# A minibinder against 7,8-dihydroneopterin aldolase

Target, 7,8-dihydroneopterin aldolase from Bacteroidota: METKIPIGIIELEEMEFYAYHGCFKEENVVGNRFLANIAIKTDMGRPMQTDKIEDALNYVKVYELVRTEMQQTSNLLEHVTARIIDSLYRHFPEIQWCRVKVSKMNPPMGGQMKRVSVTLER

Starting binder, 74 residues: GEERRRRLIEELPSIFRELQREIEGIPGASVLIFRLGDTFYLSVRVNGRKREAPFSDSDEIRRKFEEALRELRQ

Folding the sequences together gives this model.
Amino acid sequence: METKIPIGIIELEEMEFYAYHGCFKEENVVGNRFLANIAIKTDMGRPMQTDKIEDALNYVKVYELVRTEMQQTSNLLEHVTARIIDSLYRHFPEIQWCRVKVSKMNPPMGGQMKRVSVTLER
Amino acid sequence: GEERRRRLIEELPSIFRELQREIEGIPGASVLIFRLGDTFYLSVRVNGRKREAPFSDSDEIRRKFEEALRELRQ
């Protein structure tokens, strides 16, 4: 049906950073490798038809917003994850749904764990 | 080469911690390392201004960090 608006998913996967989130300040802990993963549902009807950059959600800007928030250290993974999802909605109010996952790789837990992650979605 | 890159990757967490400790003494400053493809970038920000530069070894990181701070604090 030509009248339905096509909702699509844009994914930015495995954005890699070295940052210092969720670490106790007095721990003798080295900086950590982080991954960010984002899925965004948005109306794709217009860019699918026009092939114009200005009609599409700008994923270069999405990445820039993520880098900006990742550069500001948070004491909690929940906090940096919340800042990212809030920033995305602030800059792209047309987003219909967004999932943000921030993973801290190889956390110093005393046992073997590949990653700990916080996921928020709205 | 490949051995040098592997060593850098293993050292990045420790290197970043040192940079973070140094930047904590500078009001309004922050640092991030991010990867784009096979290239690592150092991002330094002071009071809303930033400098970003690629690096390929640990000596290069420290030099570029110092350069960025000098430029951003002018």

The target site centres on a strand running from Glu16 to Ala19. The binder's first strand pairs with it and also reaches a target helix bearing Tyr63, Arg67, Met70 and Gln71. The binder's first helix covers target Tyr18 and the loop from Tyr20 to Gly31. All structures are computed, and effects on binding are inferred from those models rather than measured.

## The central strand and neighbouring helix

L12S/F16Q/E52R is predicted to impair binding severely. In the parent sequence, helix residues Leu12 and Phe16 cover target Tyr18, and Glu52 on the third strand forms a salt bridge with target Arg67. The design has no reliable placement. Lost hydrophobic cover and charge repulsion are both plausible causes.

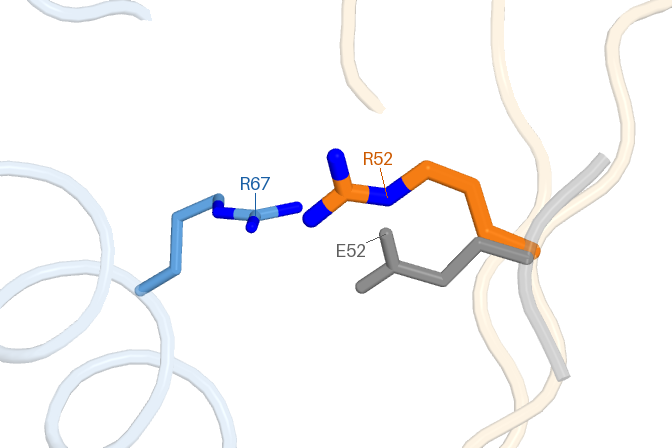
E52R near target Arg67, overlaid on the parent's pose, with the old side chain gray, the new one orange and target residues blue. Only one of the repeated predictions is pictured each time, with dashes for its possible hydrogen bonds; the description keeps to bonds found in a majority of the models.

L36Y alone greatly impairs predicted binding. Leu36, on the binder's first strand, rests against target Tyr63, and with tyrosine the model finds no dependable complex. The longer, rigid ring may not fit where leucine does.

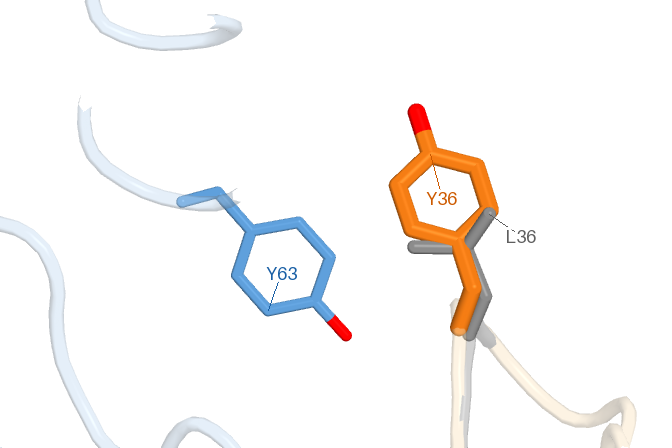
L36Y beside target Tyr63, overlaid on the parent's pose.

With P13N/S14W/E52W, binding is predicted to be badly impaired. On the binder's helix, Pro13 sits against target Tyr18, Val30 and Gly31, while Ser14 only grazes Val30. The design cannot be placed with confidence, perhaps because it gives up both the proline's compact fit and Glu52's salt bridge.

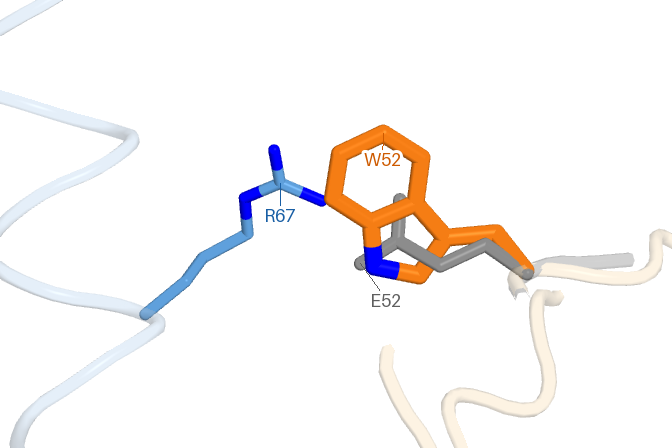
E52W near target Arg67, overlaid on the parent's pose.

L12W/L32W/F34V is predicted to impair binding sharply. Binder Leu12 touches target Tyr18, while Leu32 and Phe34 on the first strand fit between target Phe17 and the helix. No convincing complex remains. The tryptophans could crowd the interface, or valine could leave a gap.

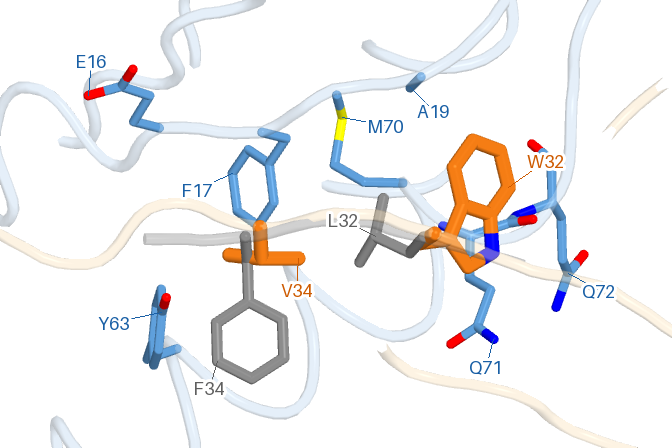
L32W/F34V overlaid on the parent's pose, with target Phe17, Tyr63, Met70 and Gln71.

## Target Tyr18 and the adjoining loop

F16V/Q20A/S56A is predicted to improve binding and becomes the parent sequence. On the binder's helix, Val16 keeps phenylalanine's contacts with target Tyr18 and Ala19, Ala20 gives up glutamine's contact with target Tyr20, and Pro13 gains one with target Asn32. Binder loop position 56 makes no lasting contact either way. Smaller side chains may let the helix settle better, though no single change can be credited.

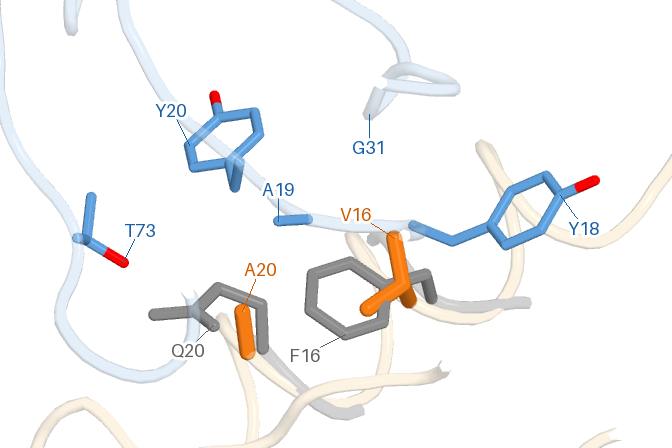
F16V/Q20A with target Tyr18, Ala19, Tyr20 and Gly31.

P13D/F34Y strongly impairs predicted binding. Binder Asp13 hydrogen-bonds to target Asn32 and Arg33 but loses proline's contact with Tyr18 and its backbone bond to Gly31. Binder Tyr34 meets target Phe17 and Arg67 just as phenylalanine does. Burying a charge or a hydroxyl may cost more than the new bonds repay.

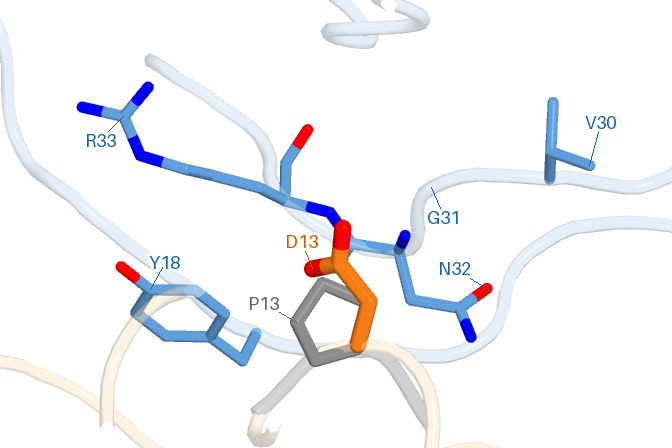
P13D with target Tyr18, Gly31, Asn32 and Arg33.

R17G improves predicted binding and is carried forward. In the parent sequence, helix residue Arg17 lies against target Tyr20, Val29 and Val30 and bonds to the Val29 backbone. Glycine only brushes this loop, and binder Arg21 now supplies a bond to that backbone. Removing the bulk probably lets the helix meet the loop more comfortably.

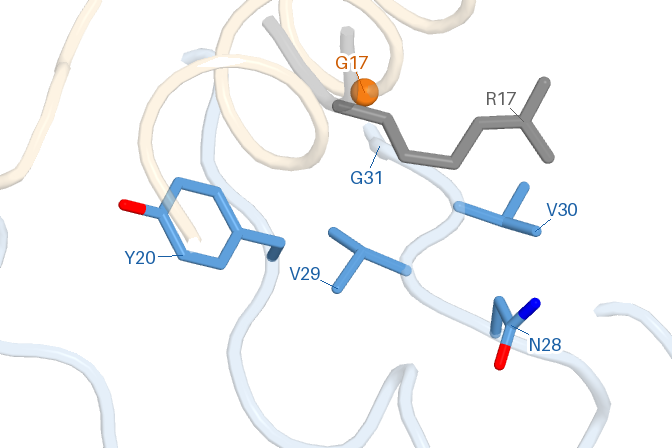
R17G with target Tyr20 and loop residues Asn28 to Gly31.

For A20R/S43A/A53L, the prediction is heavily impaired binding. Binder Arg20 keeps alanine's contact with target Tyr20 but not with Val29. On the binder's second strand, Ala43 lacks the hydroxyl that bonds to target Gln71, and Arg45 loses touch with Gln71 too. Third-strand position 53 stays out of contact. These losses apparently outweigh a new bond from binder Arg35's backbone to target Tyr63.

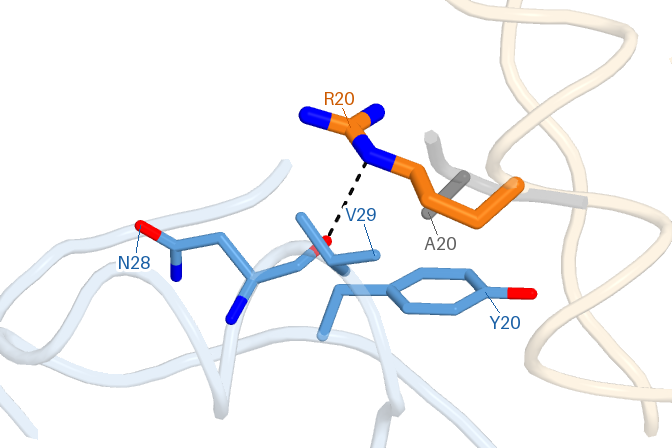
A20R with target Tyr20, Asn28 and Val29.

L12M leaves predicted binding essentially unchanged and is not kept. Methionine leans on target Tyr18 from the helix as leucine does, consistent with their similar size and hydrophobicity.

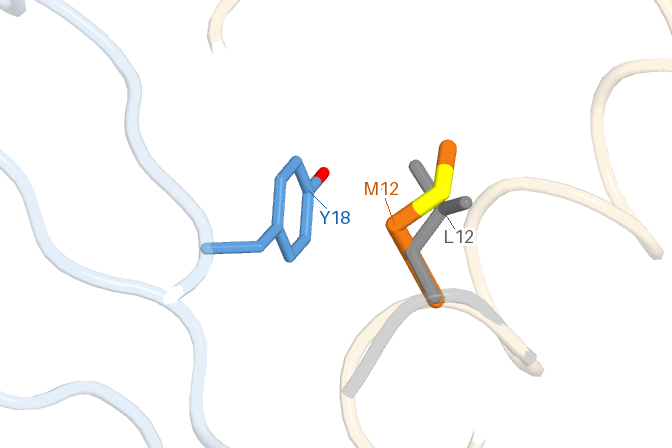
L12M beside target Tyr18.

## Target Gln71 and the strand pairing

R45H/E52W is predicted to impair binding greatly. The parent's second-strand Arg45 contacts target Gln71, and its Glu52 pairs with target Arg67. This design has no trustworthy placement. Losing the salt bridge may contribute, but position 52 does not change alone.

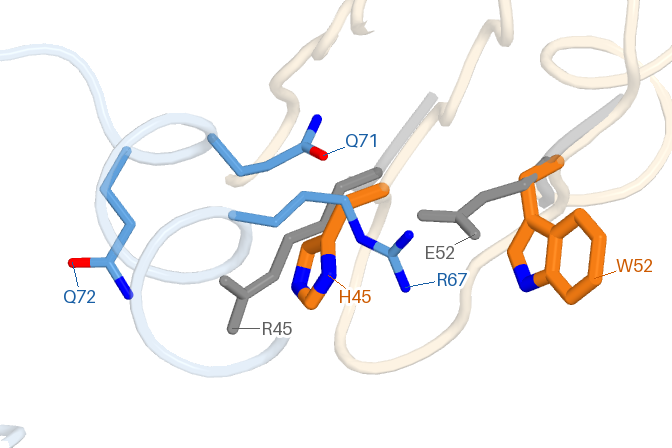
R45H/E52W overlaid on the parent's pose, with target Arg67, Gln71 and Gln72.

S30L/V31W/I33V, all on the first strand, severely impairs predicted binding. Binder Leu30 still touches target Gln71 and Trp31 still touches target Tyr20, but both positions lose their hydrogen bonds. Binder Ser43's backbone bond and Arg45's contact with Gln71 also go. Val33 preserves isoleucine's pairing and packing with target Tyr18, so the other two changes are the likelier causes.

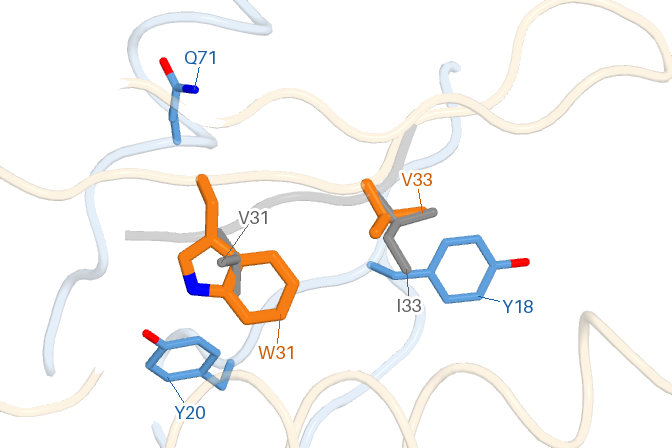
V31W/I33V with target Tyr18, Tyr20 and Gln71.

With I33P/L36W, predicted binding is drastically impaired. Binder Ile33 pairs backbone to backbone with target Tyr18, and Leu36 meets target Tyr63, whereas the new design finds no settled position. Proline lacks the amide hydrogen used in strand pairing, and tryptophan at 36 may be too bulky, as tyrosine seems to be.

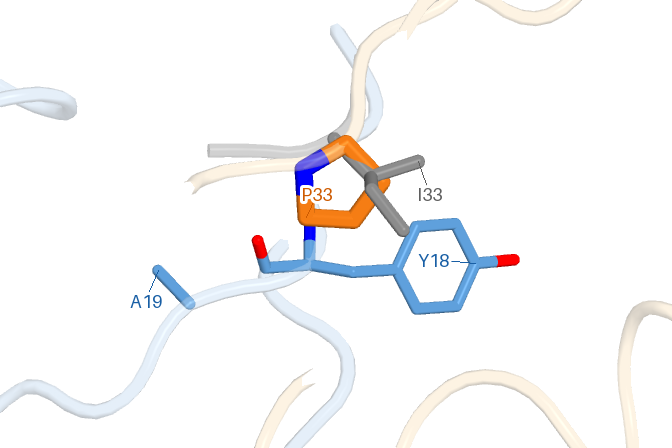
I33P overlaid on the parent's pose, with target Tyr18 and Ala19.

L12S/R45N makes little difference to predicted binding, so the parent sequence stays. Binder Ser12 retains the contact with target Tyr18, and Asn45 the one with target Gln71. This tolerance suggests that L12S was not the main problem in L12S/F16Q/E52R.

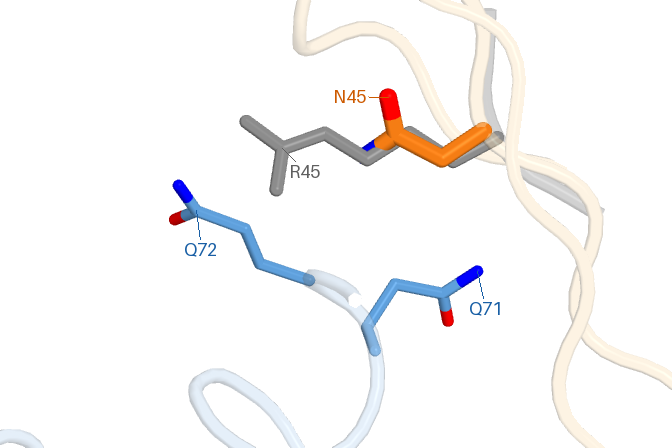
R45N with target Gln71 and Gln72.

## The loop rim and central strand

E24K/R45V is predicted to improve binding, and both changes join the parent sequence. On the binder's helix, Glu24 hardly reaches target Val29, whereas Lys24 bonds to the backbone of target Glu26. Binder Arg21 adds packing against Val29, and Val45 keeps the contact with target Gln71. Lysine plausibly suits a loop carrying Glu26 and Glu27, although its effect is not separated from valine's.

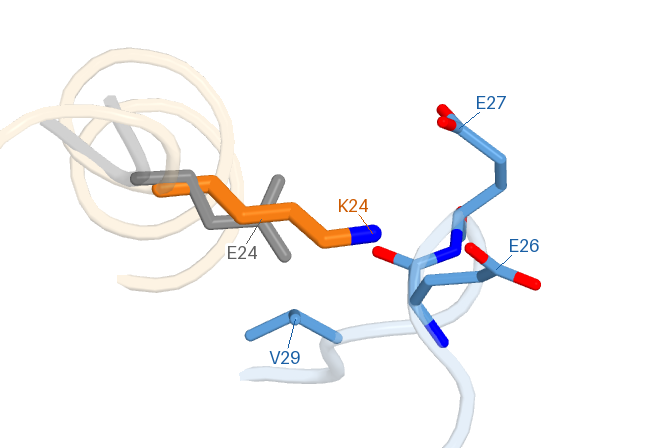
E24K with target Glu26, Glu27 and Val29.

P13Y/I23M/V44Q greatly impairs predicted binding. Binder Pro13 nestles against target Tyr18 and Asn32, while helix residue Ile23 and second-strand Val44 only skim target Tyr20 and Gln71, respectively. No reliable complex emerges. Tyrosine may overfill proline's space, or the other changes may disturb the binder's fold.

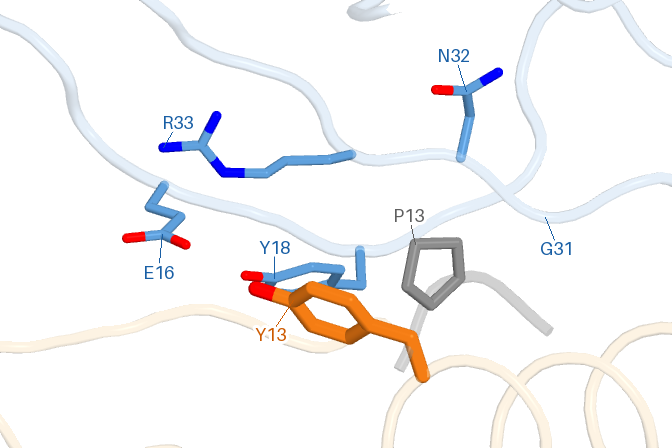
P13Y overlaid on the parent's pose, with target Tyr18, Gly31 and Asn32.

R21I/S30H/I33R is predicted to impair binding severely. In the parent sequence, Arg21 bonds to target Val29, Ser30 to target Gln71, and Ile33 to target Tyr18. The design's placement is uncertain, so causes are tentative: isoleucine cannot replace arginine's side-chain bond, histidine is much larger than serine, and arginine brings charge to a hydrophobic contact.

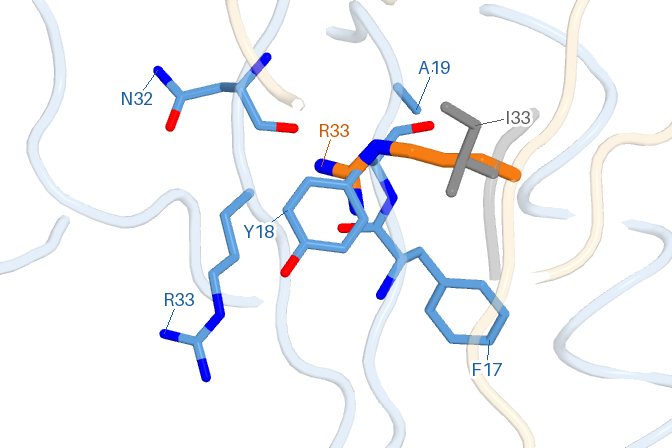
I33R overlaid on the parent's pose, with target Phe17, Tyr18 and Ala19.

Under P13I/I33Q/R35W, predicted binding is again badly impaired. Binder Pro13 and Ile33 both contact target Tyr18, and first-strand Arg35 holds target Glu16 through a backbone bond and a salt bridge. The model cannot place the design securely, possibly because the packing around Tyr18 and the charge pair are disrupted together.

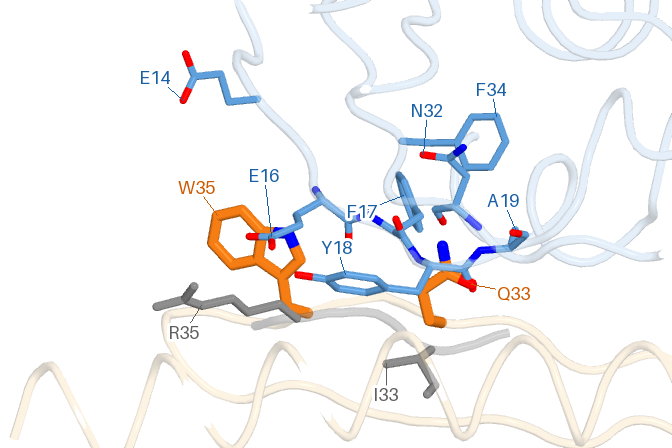
I33Q/R35W overlaid on the parent's pose, with target Glu16, Phe17 and Tyr18.

## The whole interface

The best design carries F16V/R17G/Q20A/E24K/R45V/S56A. It has a confidently modelled interface and is predicted to bind far better than the starting binder.

Final binder: GEERRRRLIEELPSIVGELAREIKGIPGASVLIFRLGDTFYLSVVVNGRKREAPFADSDEIRRKFEEALRELRQ

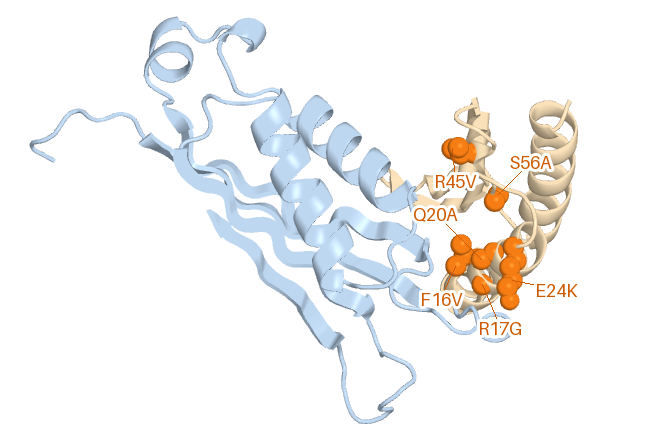
The final complex, with the target pale blue, the binder pale orange and side chains that differ from the start as orange spheres.

The predictions favor a binder strand paired with target Glu16 and Tyr18, with a branched hydrophobic residue at 33 and arginine at 35. Toward the target helix, they favor keeping hydrophobic Leu32, Phe34 and Leu36, plus small hydrogen-bonding serines at 30 and 43 for target Gln71. On the binder's helix, they favor proline at 13, small residues at 16, 17 and 20, and long basic side chains at 21 and 24 that reach the target loop's backbone. Binder positions 12 and 45 tolerate several side chains.

Changes to avoid include a large aromatic at 36, proline in the paired strand, and bulk at 30 to 32. Glu52 is prudent to keep, since every design replacing it fares much worse, although its salt bridge is not among the final contacts. Most of these preferences come from combined changes, and only L36Y, R17G and L12M are tested alone.